# Substitutions in a nanobody designed against a YozE SAM-like domain

The starting design was a 125-residue nanobody, modelled with its CDR2 and CDR3 loops against a YozE SAM-like domain-containing protein from Fictibacillus aquaticus. All structures and binding outcomes here were computed, and none was measured.

Target: MRLSGKWTEKMITKALADYFGSEETLPFSKEEYKELAHKVLQEWNGGENEEAFYSLVHDAVYDMLTN

Starting nanobody: QVQLVESGGGSVQAGGSLRLSCAASGRTFDLYIMAWFRQAPGKERENVAVIFLKSGITYYAESVKGRFTISRDNAKNTVYLQMNSLKPEDTAVYYCAASDEVYPGPGSPEGYDYWGQGTQVTVSS

Here is the predicted structure of the unmutated complex.
């Protein structure tokens, strides 16, 4: 699965919206979303396993909330 | 084994300000989240503001964003809710809550193990 930075930002936004219960009140800047997406894409080695990618997204979000 | 004690509630006219405090004691170093909830008569308890104690990230309900500020004093394990530009619809019992986990999510009362007894805020028009 080839992934764009913009698609990865969308998945991060969805993960945060699901966690917080709303997209409209999210406290993150566009630059924070880009940085998080970059981190996920650097750790992503490609492939077809959507579940492994989603796990990386959740790990990045968890790290941001707890550090 | 965490105790939460709220203070700072009271009555104020619309447009006024109040500052709520929540002092946490006991085994507080394990806490990840503290939050303010409120409950008006006949309504469900709703999240107002959240602070993630390790990262410092804050989150606000849309209805209070720009008017309320959650903050903390690391030295005292105390969290504050500064409430400005108060409206009659802000009238409620305000509760402090805390959790040693970040899941399921900050807006759900069921995710919080520790609660204060509540403090009344009344905003008259």
């Amino acid at each position: 699965m080839r992934l764009s930075g913009k698609w990865t930002e969308k998945m991060i936004t969805k993960a945060l919206a699901d966690y917080f219960g709303s997209e409209e009140t999210l406290p993150f800047s566009k630059e924070e979303y880009k940085e998080l997406a970059h981190k996920v894409l650097q750790e992503w080695n490609g492939g077809e396993n959507e579940e492994a990618f989603y796990s990386l997204v959740h790990d990045a979000v968890y790290d941001m909330l707890t550090n | 084994q965490v105790q939460l004690v709220e203070s700072g509630g009271g009555s104020v006219q619309a447009g006024g300000s109040l500052r709520l405090s929540c002092a946490a004691s006991g085994r507080t170093f394990d806490l990840y989240i503290m939050a303010w909830f409120r409950q008006a008569p006949g309504k469900e308890r709703e999240n107002v503001a959240v602070i993630f104690l390790k990262s410092g990230i804050t989150y606000y309900a849309e209805s209070v964003k720009g008017r309320f500020t959650i903050s903390r004093d690391n030295a005292k394990n105390t969290v504050y809710l500064q409430m400005n530009s108060l409206k009659p619809e802000d009238t409620a019992v305000y509760y402090c809550a805390a959790s040693d986990e970040v899941y399921p999510g900050p807006g759900s009362p069921e995710g919080y193990d520790y609660w204060g007894q509540g403090t009344q805020v009344t905003v008259s028009s």

Residues are numbered sequentially along each chain, with no antibody numbering scheme. In CDR2, F52 rested against the target's Y19, F20 and L65, and I57 against its F28, M64 and L65. Y59 lay along target F20 and T25, hydrogen bonding to the latter. S55 hydrogen bonded to the backbone of target L65 and touched N67, while K54 met target T66.

In CDR3, V102, Y103 and P106 gathered around the target's Y19, which formed a hydrogen bond with the V102 backbone. Between them, they also reached target F20, Y62 and T66. Each variant was built from the template, meaning the best design up to that point, and compared with it.

1. E101→D in CDR3 scored below the template. The glutamate had made no consistent contact with the target, yet with the shorter aspartate the nanobody could not be placed reliably. The contacts did not explain the drop.

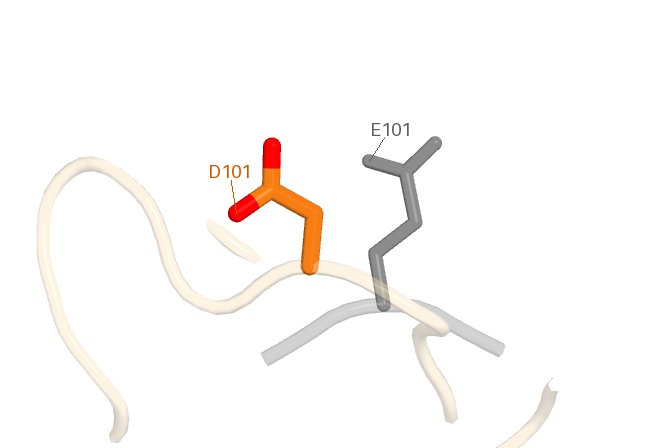
E101→D, with no target residue near enough to draw; close-ups show the old side chain in gray, the new one in orange and any target residues in blue. Here and below, any dashes link polar atoms that lie close in one sampled model; the description keeps to bonds found in a majority of the models.

2. T58→M in CDR2 scored above the template and was carried forward. Threonine and methionine both only grazed the target's P27. A greasier side chain may have suited the edge of the interface, but no new contact accounted for the gain.

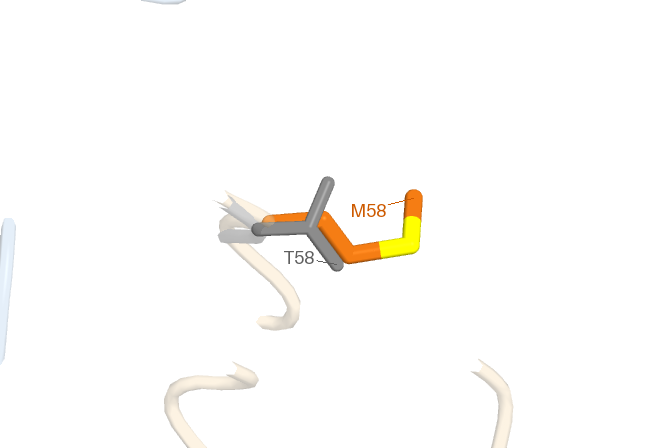
T58→M, with no target residue close enough to appear.

3. P104→K in CDR3 scored far below the template. The proline had only brushed target Y19, and the lysine variant had no dependable placement. With so little direct contact at stake, the cause may have been a change in loop shape or the added charge.

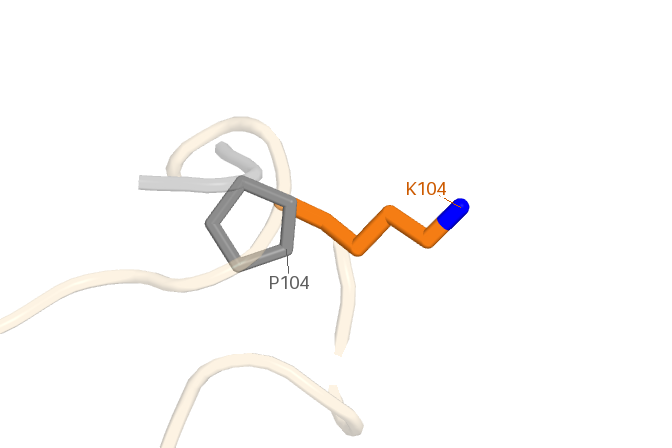
P104→K laid onto the template's pose, with no target residue in drawing range.

4. With Y103→R in CDR3, the design scored below the template. The tyrosine had rested against the target's Y19 and Y62, and arginine left the binding position uncertain. In this template, the ring probably supplied aromatic packing that a flexible, charged chain could not replace.

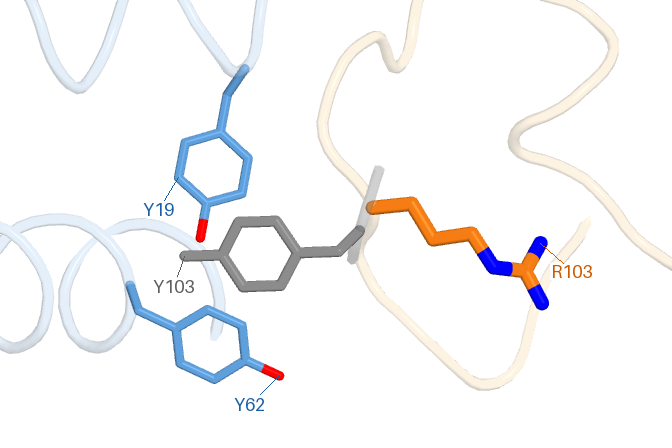
Y103→R beside target Y19 and Y62.

5. E101→D, now on the template carrying M58, scored far below it. Again the glutamate had no lasting target contact, and again aspartate gave no trustworthy placement. Since both are acidic, the repeat suggested that length or backbone preference mattered, perhaps for shaping CDR3.

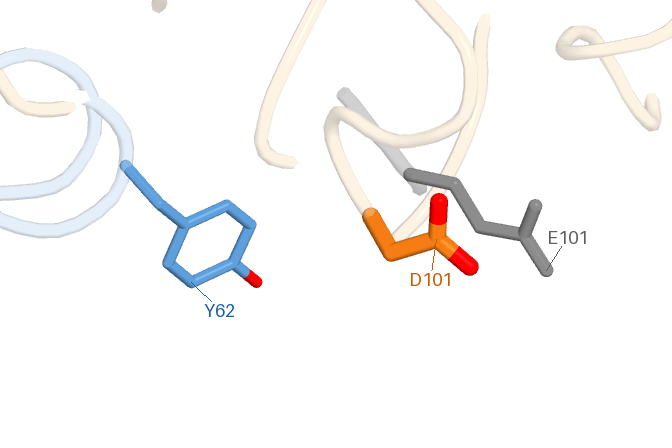
E101→D near target Y62.

6. M58→L/P106→I/G111→A scored far above the template and replaced it. L58 still skimmed target P27, and position 111 in CDR3 stayed clear of the target. I106 kept the proline's contacts with target Y19 and F20 and added a hydrogen bond between its backbone and that of Y19. Isoleucine has the backbone NH that proline lacks, which offered a plausible explanation, although no variant separated the three substitutions.

The surrounding contacts shifted too. Binder G105 gained a main-chain hydrogen bond with target D18, and V102 and P104 settled against Y19. Meanwhile F52 lost contact with Y19, and the hydrogen bonds from V102 to Y19 and from Y59 to T25 disappeared.

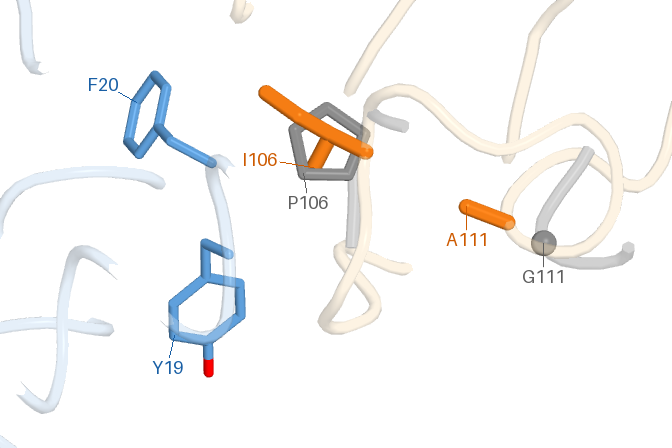
P106→I and G111→A, shown with target Y19 and F20.

7. Y103→R, made on this new template, scored above it and was kept. By now the tyrosine no longer leaned on target Y62 and only grazed Y19, as did the arginine. Unlike in variant 4, there was little aromatic packing to lose, and a charged side chain may have suited the more peripheral position. The same substitution could thus hurt or help, depending on the template.

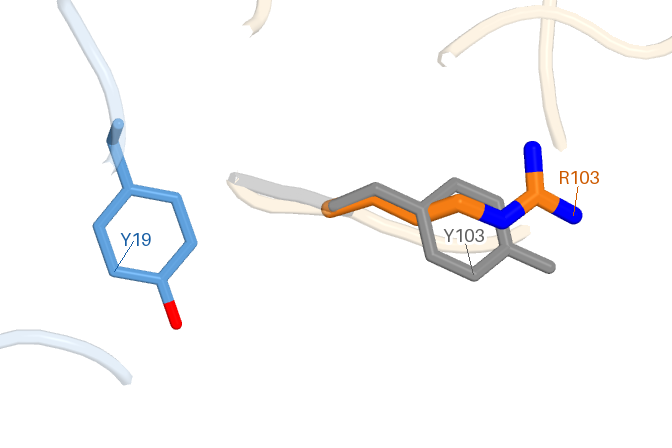
Y103→R next to target Y19.

8. F52→V in CDR2 scored far below the template. The phenylalanine had bridged the target's F20 and L65, and with valine no convincing arrangement emerged. Valine is also hydrophobic, but was probably too small to fill that space.

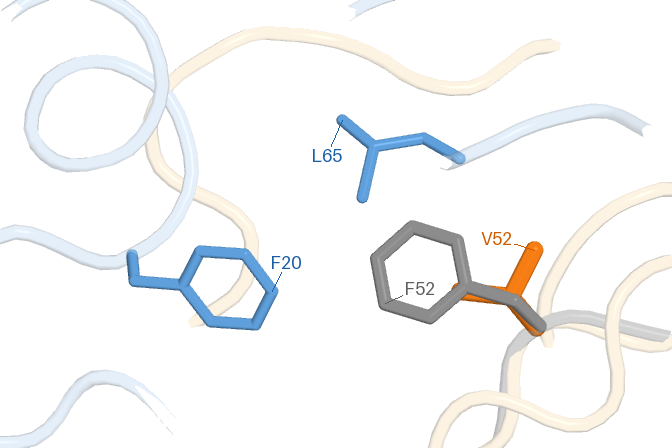
F52→V with target F20 and L65.

9. For Y59→V in CDR2, the design scored below the template. Valine held on to target F20 but lost the tyrosine's contact with T25. Because the hydrogen bond to T25 had already gone, the likelier cost was the ring's reach and surface area.

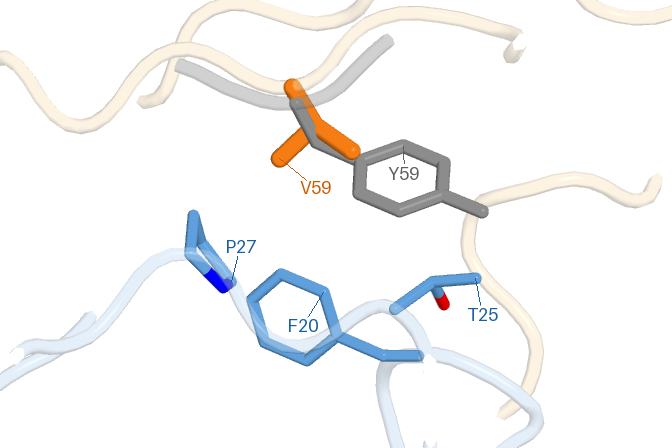
Y59→V among target F20, T25 and P27.

10. S55→R in CDR2 scored below the template. Serine had hydrogen bonded to the target's L65 backbone, whereas arginine bonded to the M64 backbone and lay against M64, keeping the contact with N67. Binder K54 picked up target T66 and N67, and V102 picked up L65, but Y59 lost T25. Extra contacts did not make a better design, perhaps because the small serine fitted the target's C-terminal end without disturbing the rest of CDR2.

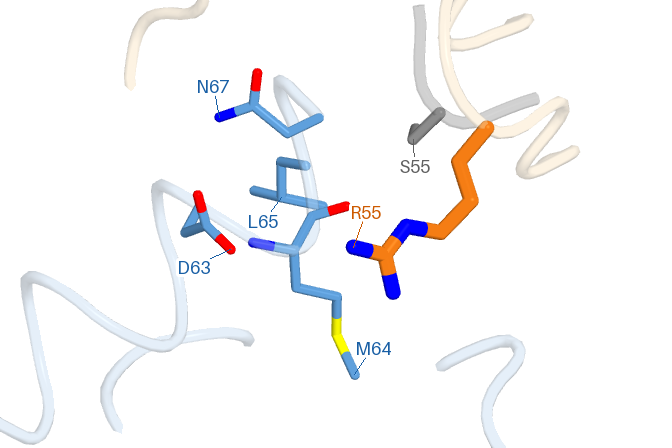
S55→R alongside target D63, M64, L65 and N67.

11. F52→I scored far below the template. Isoleucine retained target L65 but lost F20, and nearby binder I57 lost M64. Together with the valine result, this suggested that position 52 needed the size or flat shape of a ring to span both sides of the patch.

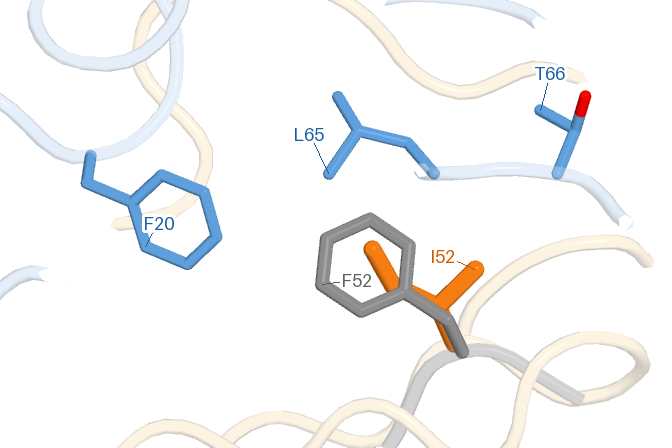
F52→I with target F20, L65 and T66.

12. G105→R in CDR3 scored about level with the template, which stayed in place. Arginine kept the glycine's main-chain hydrogen bonds with target D18 and Y19, though binder P104 slipped off Y19. These bonds need no particular side chain, and the arginine formed no salt bridge with D18.

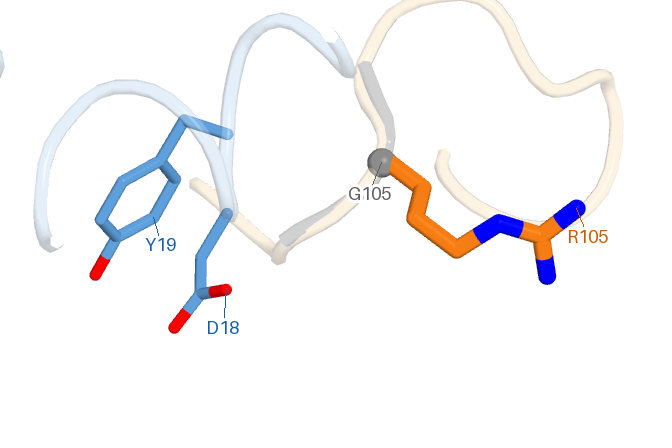
G105→R beside target D18 and Y19.

13. Y59→W/R103→L/I106→M scored below the template. W59 kept target F20 and T25 and added a hydrogen bond to T25, while L103 remained at the fringe of Y19. M106 preserved the isoleucine's packing and backbone bond, but binder G105 lost its bond with Y19. That loss, the removed charge or a subtler misfit could have contributed, and no single substitution could be blamed.

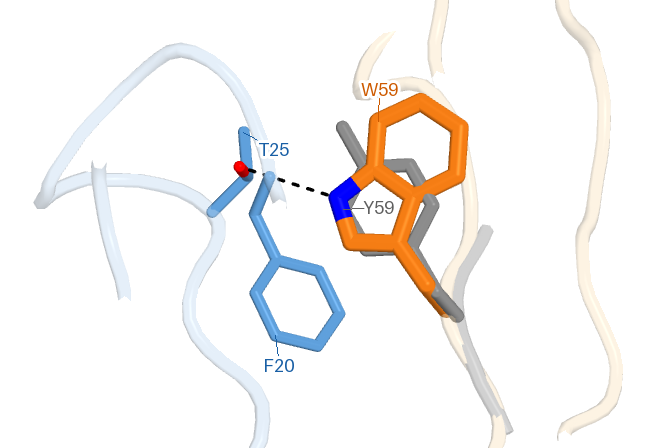
Y59→W against target F20 and T25.

14. With R103→F, the design scored below the template. Both residues made only glancing contact with target Y19, so the contacts did not explain the difference. The result did agree with variant 7: once CDR3 had rearranged, arginine fared better here than an aromatic ring.

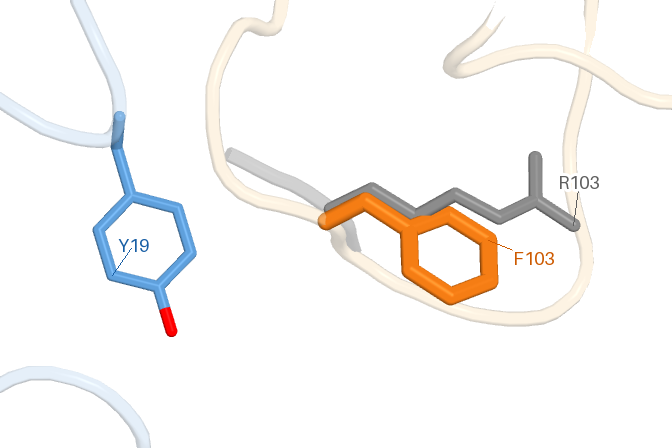
R103→F near target Y19.

15. G105→V scored roughly the same as the template and was not adopted. The main-chain hydrogen bonds with target D18 and Y19 gave way to light contact with D18, Y19, F20 and G21. Those bonds therefore appeared dispensable, at least with valine in this position.

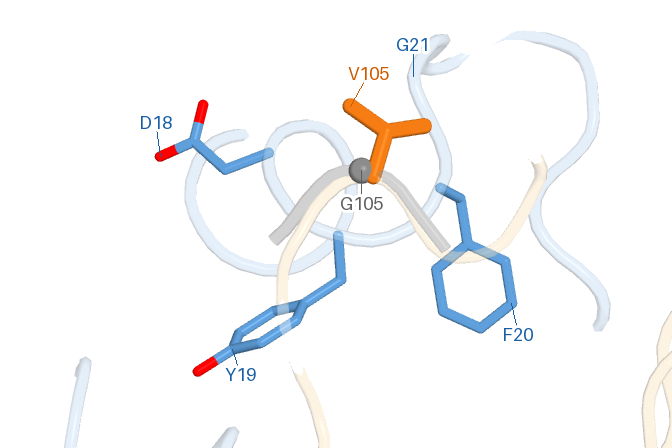
G105→V with target D18, Y19, F20 and G21.

16. Y59→A/V102→N/G105→D scored far below the template. Y59 had covered target F20 and T25, V102 had sat against Y19 and T66, and G105 had bonded to the D18 and Y19 backbone. The variant could not be positioned with confidence. It removed a ring, made a hydrophobic contact polar and introduced an acid near target D18, and any of these might have hurt.

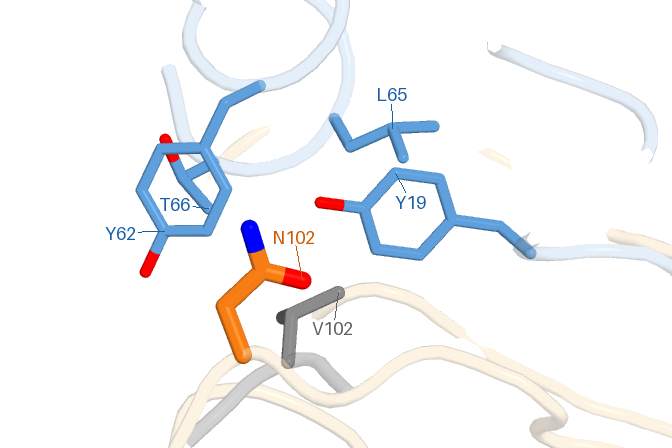
V102→N laid onto the template's pose, with target Y19, Y62, L65 and T66.

17. P104→I scored on a par with the template, which was retained. Isoleucine kept the proline's contact with target Y19 and added D18, without a clear benefit. Proline was thus not essential here, though the lysine of variant 3 had been tried on an earlier template and was not directly comparable.

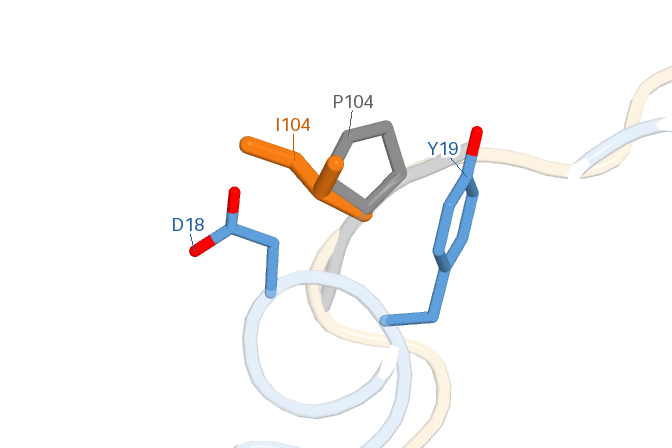
P104→I against target D18 and Y19.

The best design overall was variant 7, which carried T58→L/Y103→R/P106→I/G111→A relative to the start. It scored far above the starting design, and its predicted interface was moderately confident. That interface also included a contact between CDR1 residue Y32 and target T66.

Final nanobody: QVQLVESGGGSVQAGGSLRLSCAASGRTFDLYIMAWFRQAPGKERENVAVIFLKSGILYYAESVKGRFTISRDNAKNTVYLQMNSLKPEDTAVYYCAASDEVRPGIGSPEAYDYWGQGTQVTVSS

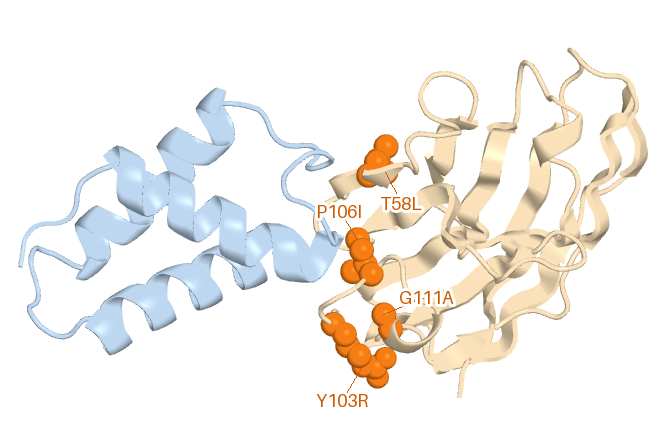
The final complex, with the target in pale blue, the nanobody in pale orange and the side chains that differ from the start as orange spheres.

Against this target, the predictions favored hydrophobic coverage of its Y19, F20 and L65. In CDR2, that meant phenylalanine at 52 bridging target F20 and L65, tyrosine at 59 reaching F20 and T25, and a small serine at 55 bonding to the L65 backbone. I57 also covered target F28, M64 and L65, but was never varied.

In CDR3, the favored arrangement put nonpolar V102 and I106 against target Y19, with the backbone of 106 free to hydrogen bond, although neither position was tested alone. Arginine was preferred at 103 only after the loop had rearranged. Position 104 accepted proline or isoleucine, and 105 accepted glycine, arginine or valine. The predictions argued against smaller aliphatic residues at 52 or 59 and arginine at 55. On the early templates, they also disfavored aspartate at 101 and lysine at 104, even though those positions made little or no contact with the target.